# Side-chain substitutions in a minibinder against YbeY

The target is the endoribonuclease YbeY from Halanaerobiales.

Target sequence: MINVEFNDQQDEIEISQEMLKLLEEVIITAAELEGYSGGEVSIAFVSNQQIKDLNNDYRDKNEVTDVLSFPIDDEMLGDIIISANRALEQADEYGHSLKRELAYLTVHGMLHLFGYDHHSKEEKKEMRQKEERVLTQLGISRD

Starting binder sequence: MTREERQRAAFRFFAEKLDEALERGNDVRAFVILNVSVEELERPHLRRFARYFLREAAGAKDTPRIARLKRRARKILR

Modelled complex:
């Protein structure tokens, strides 16, 4: 069984219990499709400024990002940090719901924990296909 | 700077930031610091940092996040 811990450290966007239940389902679905039957995952929600500060201080990049992922091992799969503000901005930019965007970023973070990356066009295509498979299986529309 | 000097400077940086995060109860920053230290510190300094983390976190409020971080630090030492 995948154990998910949520930690909401921003107050600009409401992340409801219903949203957390959905994101837990997203995580479990992504893990099962990749052959993981157990493990721990933590997800933190932060602001744009918080993730920019983290990115600058510890990744030597002075820019906002939507998600940071830290893989650990097969038992403590890893930690994911999502900017709730950036997710809302991207949902508006792409013309779809915050629900859809948070689900997408969650799958994206999970794939990084499983060792996927998107340095090449081929890797990007593979990740996008896996992300879409999870979202489609859960009935989360892609606009 | 020599490689060893850079490692000692990195250790001091992470230790200072960890102290600040724990004092403020900023669990998210604390786990980022630990995760990044695994990426940046060579094993002798990383083990020193994991021990440092466990000593400093012993006085922090007992939260599920702190407990997870302690487990990670203990795995580093094994």
């Amino acid at each position: 069984m995948i154990n998910v811990e949520f930690n909401d450290q921003q107050d600009e966007i409401e992340i409801s219990q219903e949203m957390l239940k959905l994101l837990e389902e997203v995580i479990i679905t992504a893990a099962e499709l990749e052959g993981y039957s157990g493990g721990e995952v933590s997800i933190a929600f932060v602001s744009n400024q918080q993730i920019k500060d983290l990115n600058n201080d510890y990744r030597d990049k002075n820019e906002v990002t939507d998600v940071l992922s830290f893989p650990i091992d097969d038992e403590m799969l890893g930690d994911i940090i999502i900017s709730a503000n950036r997710a809302l901005e991207q949902a508006d930019e792409y013309g779809h719901s915050l629900k859809r965007e948070l689900a997408y970023l969650t799958v994206h973070g999970m794939l990084h924990l499983f060792g996927y990356d998107h340095h090449s066009k081929e890797e990007k295509k593979e990740m996008r296909q896996k992300e879409e498979r999870v979202l489609t299986q859960l009935g989360i529309s892609r606009d | 700077m020599t490689r060893e000097e850079r490692q000692r400077a990195a250790f001091r940086f992470f230790a200072e930031k960890l102290d600040e995060a724990l004092e403020r109860g900023n669990d998210v920053r604390a786990f980022v610091i630990l995760n990044v230290s695994v990426e940046e510190l060579e094993r002798p300094h990383l083990r020193r940092f994991a021990r440092y983390f466990l000593r400093e976190a012993a006085g922090a409020k007992d939260t599920p996040r702190i407990a997870r971080l302690k487990r990670r630090a203990r795995k580093i030492l094994r």

All structures and binding changes here are computed rather than measured, and reflect how a structure prediction model judges each variant's interface.

## Round 1: Arg72Val

Arg72Val, in the binder's fourth helix, ranks worse than the starting design, which remains the incumbent. Arg72 rests against the target's Ile72 and Met76, whereas the valine variant cannot be placed with confidence. A short, branched side chain may be unable to reach these nonpolar loop residues.

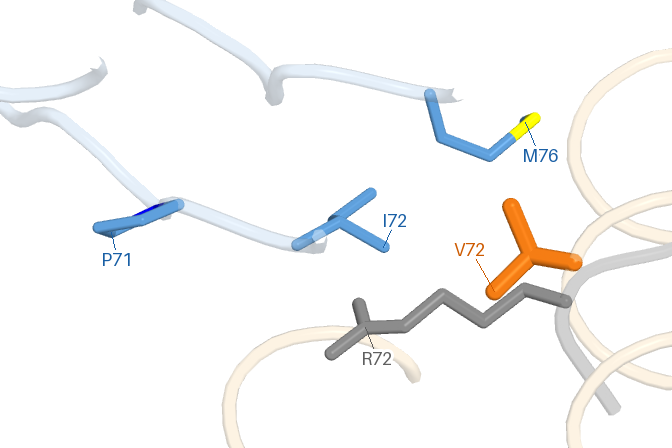
Arg72Val near target Ile72 and Met76, with the old side chain gray, the new one orange and target residues blue. Throughout, dashed lines are the polar contacts of just the one model drawn; a bond that most other predictions lack is treated as absent in the text.

## Round 2: Arg68Glu

On the same helix, Arg68Glu comes out far behind in the prediction. Arg68 forms salt bridges with the target's Glu40 and Asp79, lies against Ser42 and Met76, and hydrogen-bonds to the Gly78 backbone. The variant has no reliable binding geometry, plausibly because glutamate turns attraction to both carboxylates into repulsion.

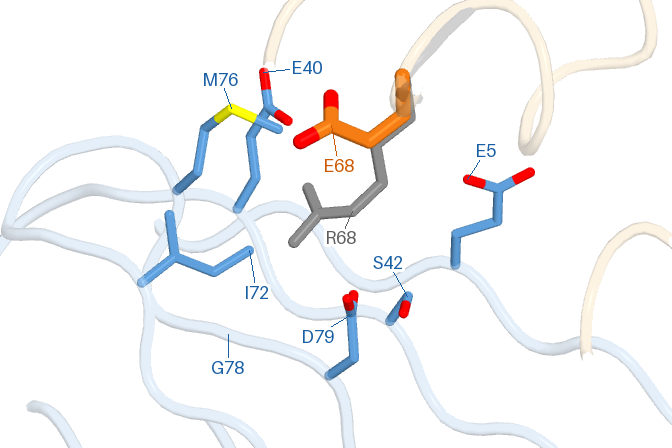
Arg68Glu, overlaid on the earlier design's pose, with target Glu40, Gly78 and Asp79.

## Round 3: Phe13Met

Phe13Met, in the first helix, leaves the ranking about level and is not kept. The phenylalanine ring meets the target's Tyr58, while methionine finds no consistent partner. This aromatic contact therefore seems to contribute little.

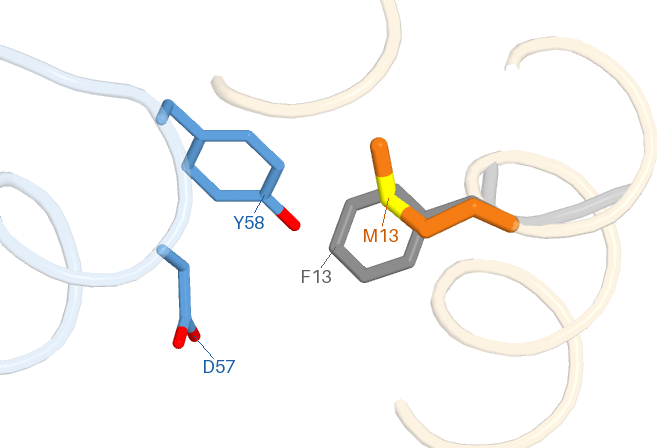
Phe13Met beside target Asp57 and Tyr58.

## Round 4: Arg29Lys

With Arg29Lys in the second helix, the design ranks about the same, so the incumbent stays. Arg29 lies along the target's Leu54, pairs with Asp57 and hydrogen-bonds to Tyr58. Lysine keeps the charge but only grazes Tyr58, suggesting that those interactions are dispensable.

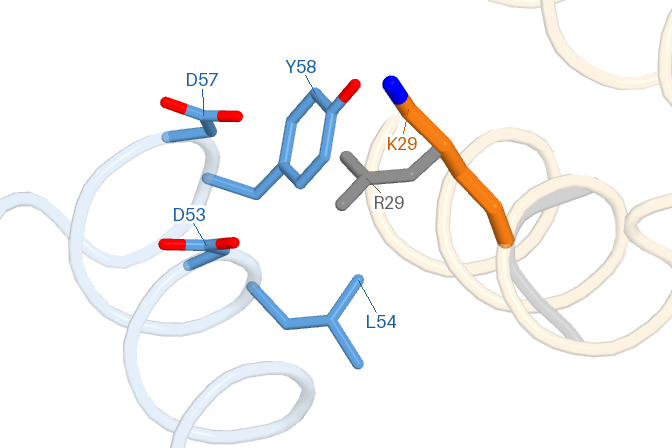
Arg29Lys with target Leu54, Asp57 and Tyr58.

## Round 5: Val32Ala

Val32Ala, also in the second helix, is expected to reduce affinity and is set aside. Val32 nestles among the target's Leu54, Tyr58 and Phe70, and with alanine the binder's placement becomes uncertain. Removing two methyl groups probably leaves this hydrophobic patch underfilled.

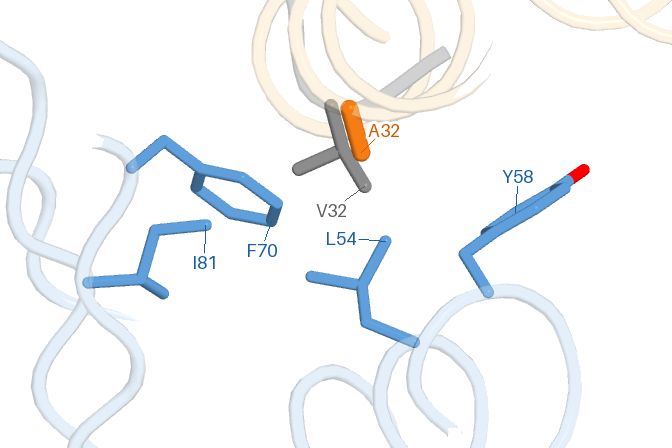
Val32Ala among target Leu54, Tyr58 and Phe70.

## Round 6: Arg68Asp

Arg68Asp ranks far lower than the incumbent. No dependable pose emerges once the arginine that bridges the target's Glu40 and Asp79 is gone. As with glutamate, the likely problem is a negative charge facing an acidic surface.

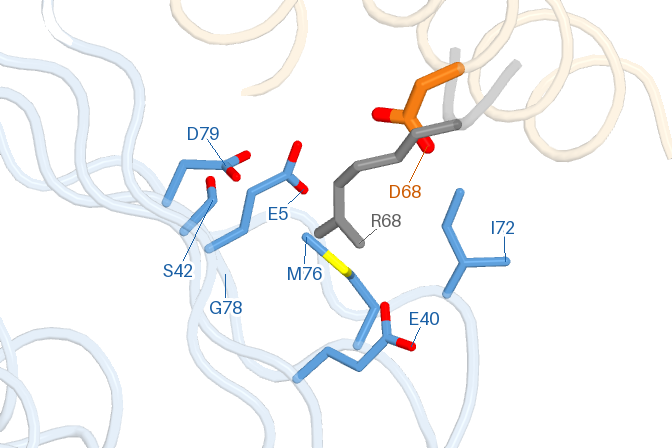
Arg68Asp with target Glu40, Ser42 and Asp79.

## Round 7: Arg29Val

The prediction is essentially indifferent to Arg29Val, which is not carried forward. Valine only brushes the target's Leu54 and Tyr58 and cannot pair with Asp57, while the binder's Phe31 loses contact with target Ala44. The Asp57 salt bridge may gain little over leaving both charges in water.

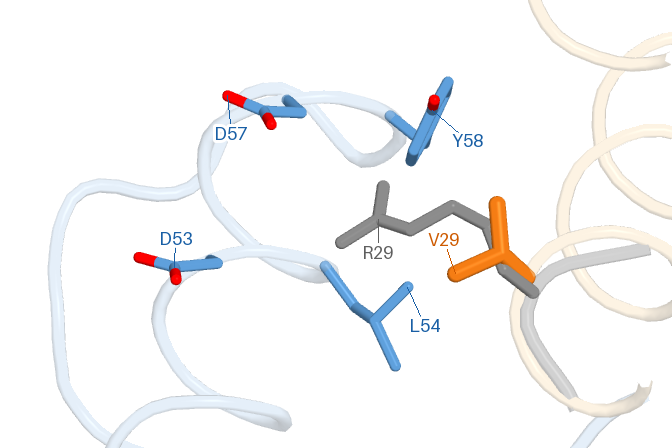
Arg29Val near target Leu54, Asp57 and Tyr58.

## Round 8: Lys17Ala

Lys17Ala, in the first helix, roughly ties with the incumbent and does not replace it. Both side chains merely skim the target's Tyr58, as befits a peripheral position. The binder's Phe31 also loses its contacts with target Ala44 and Ile81, at no apparent cost.

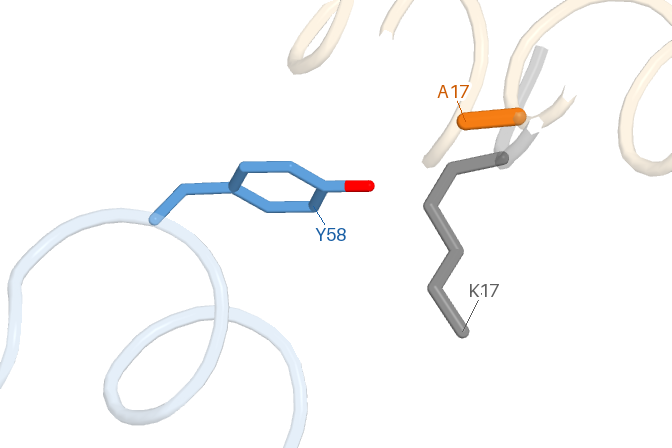
Lys17Ala beside target Tyr58.

## Round 9: Arg68Val

Arg68Val ranks worse, and arginine stays. Valine cannot form the salt bridges to the target's Glu40 and Asp79, and the model is unsure where the variant sits. Because valine is neutral, the result suggests that losing arginine's interactions is costly even without added repulsion.

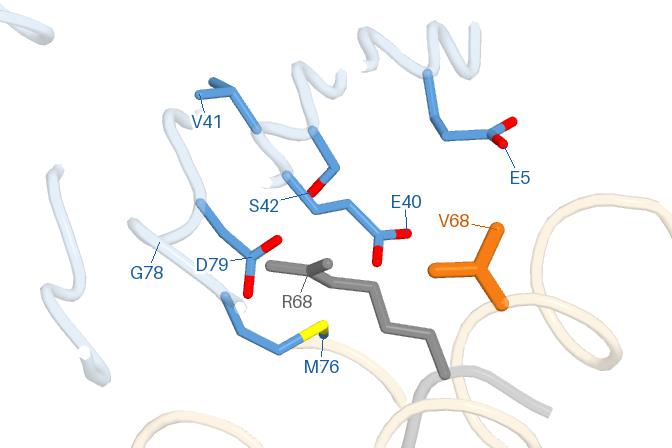
Arg68Val with target Glu40, Ser42 and Asp79.

## Round 10: Arg71Trp

In the fourth helix, Arg71Trp comes out behind in the prediction and is dropped. Arg71 makes a salt bridge with the target's Glu40, while the tryptophan variant yields no trustworthy arrangement. Either the lost charge or the bulky ring could be responsible.

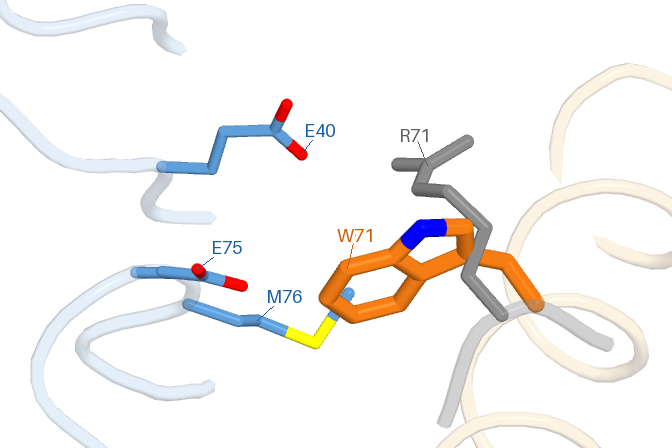
Arg71Trp near target Glu40, Glu75 and Met76.

## Round 11: Phe31Leu

Phe31Leu, in the second helix, ranks far better and becomes the incumbent. Phenylalanine presses against Ala44, Asp79 and Ile81 on the target's strands. Leucine retains only the Asp79 contact, and the binder's Val28 also parts from target Ala44.

These losses do not explain the gain. One possibility is that the smaller, more flexible leucine lets the helix settle against the strands more comfortably than a rigid ring does.

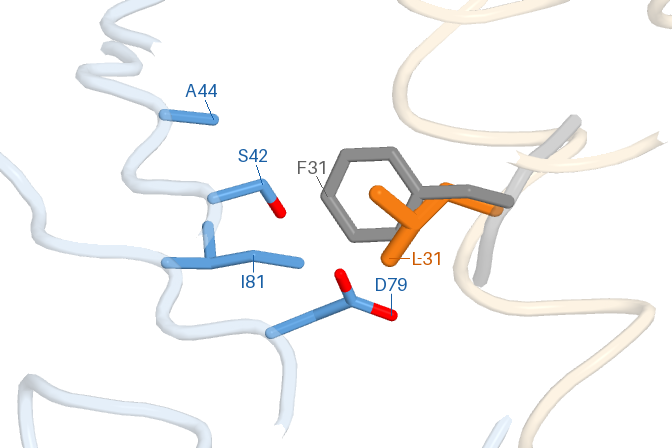
Phe31Leu with target Ala44, Asp79 and Ile81.

## Round 12: Arg65Met

Adding Arg65Met in the fourth helix is expected to enhance affinity, making Phe31Leu + Arg65Met the incumbent. Arginine touches the target's Asn7 and forms a salt bridge with Glu5. Methionine instead lies along Asn7 and Gln9, and the binder's Leu31 now reaches target Ile81. A flexible, uncharged chain may fit these neutral neighbours well enough to outweigh the lost ion pair.

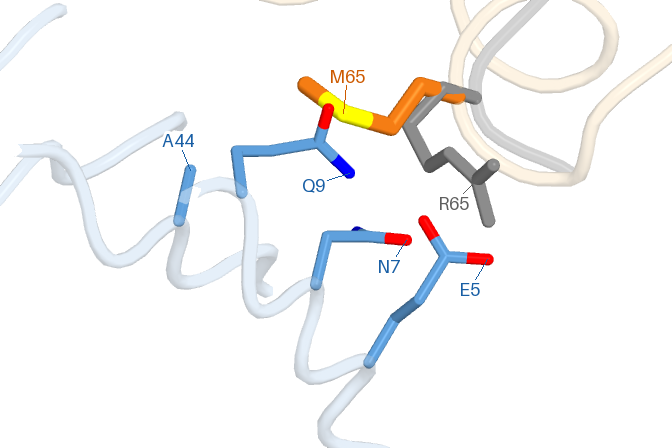
Arg65Met beside target Glu5, Asn7 and Gln9.

## Round 13: Arg68Val

Made again on the updated incumbent, Arg68Val ranks far worse. Valine touches the target's Glu5 in place of arginine's whole network, and the binder's Leu31 loses target Ile81. The binder's Arg72 takes over the salt bridges to target Glu40 and Asp79, but charge supplied from a helical turn away appears to be a poor replacement.

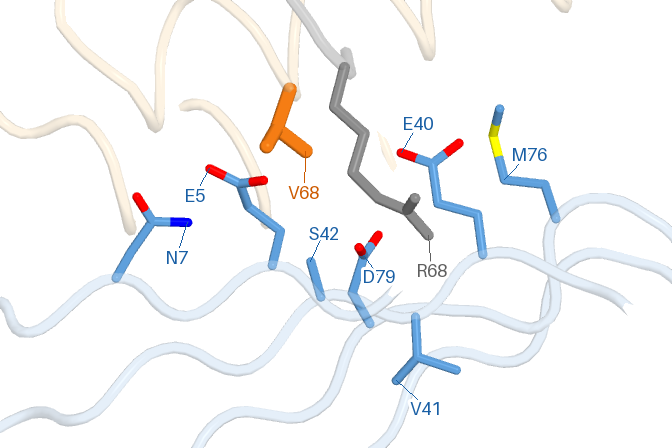
Arg68Val with target Glu5, Glu40 and Asp79.

## Round 14: Arg72His

Arg72His comes out ahead in the prediction and joins the incumbent's substitutions. Histidine meets the same target residues as arginine, Ile72 and Met76, so the contacts leave the gain unexplained. Its ring may cover this nonpolar pair better than valine can, without arginine's permanent charge.

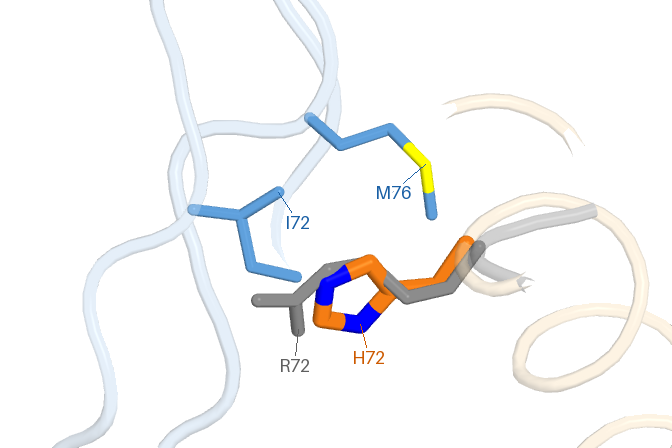
Arg72His against target Ile72 and Met76.

## Round 15: Arg68Leu

With Arg68Leu, the design ranks far lower and the incumbent stands. Leucine still touches the target's Ser42, but gives up the salt bridges and the hydrogen bonds to Ser42 and Gly78.

Elsewhere, the binder's Val28, Arg71 and His72 pick up target Ile81, Glu5 and Asp79 respectively, while binder Val36 leaves target Phe70. Neither hydrophobic bulk nor this rearrangement seems able to replace arginine's polar network.

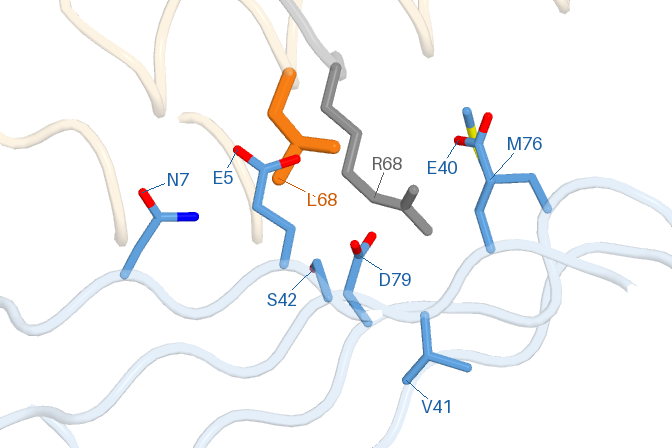
Arg68Leu near target Glu40, Ser42 and Asp79.

## Round 16: Val32Tyr

Val32Tyr makes no appreciable difference to the ranking, so valine is retained. Tyrosine keeps contact with the target's Leu54 and Phe70, exchanges Tyr58 for Leu68, and hydrogen-bonds to the Leu54 backbone.

Target Tyr58 now meets the binder's Phe14 and Glu40 instead of its Arg29 and Ile33, and binder Val28 shifts from target Gln9 to Ile81. The patch appears to accommodate the larger ring by trading contacts, with no net benefit.

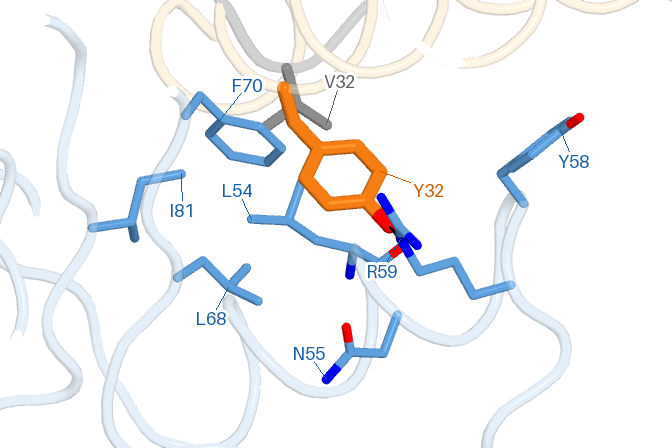
Val32Tyr among target Leu54, Tyr58, Leu68 and Phe70.

## The resulting design: Phe31Leu + Arg65Met + Arg72His

The best design overall carries Phe31Leu + Arg65Met + Arg72His. It ranks far better than the start, and its interface is predicted with confidence.

Final binder sequence: MTREERQRAAFRFFAEKLDEALERGNDVRALVILNVSVEELERPHLRRFARYFLREAAGAKDTPMIARLKRHARKILR

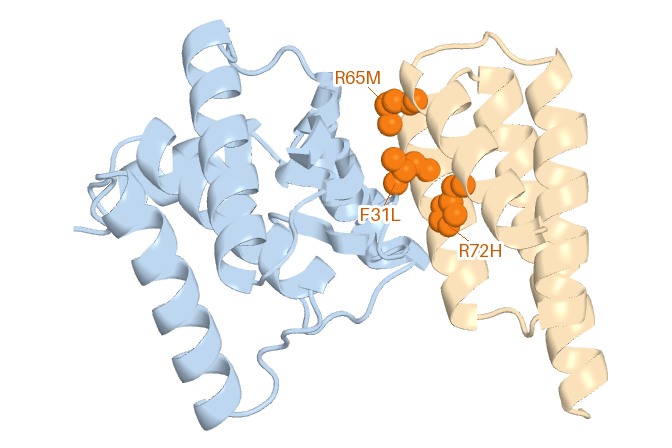
The final complex, with the target pale blue, the binder pale orange and the side chains that differ from the start as orange spheres.

## What YbeY wants from a binder

The modelled interface rests mainly on the binder's second and fourth helices. Above all, the predictions favor arginine at binder position 68, facing the target's Glu40 and Asp79. Every acidic or hydrophobic replacement tried there ranks lower, usually by a wide margin. Binder Arg71, which also pairs with target Glu40, is preferred over tryptophan.

Nearby, fit seems to matter more than positive charge. Methionine at binder position 65 outranks arginine beside target Asn7 and Gln9. Histidine does the same at position 72, against target Ile72 and Met76, where valine is best avoided.

On the second helix, the predictions strongly favor leucine over phenylalanine at position 31, opposite the target's Asp79 and Ile81. Binder position 32 appears to need enough bulk for the patch around target Leu54 and Phe70: alanine falls short, valine suffices and tyrosine adds no clear advantage. Binder positions 13, 17 and 29 tolerate the substitutions tried, even when a modelled aromatic contact or salt bridge disappears.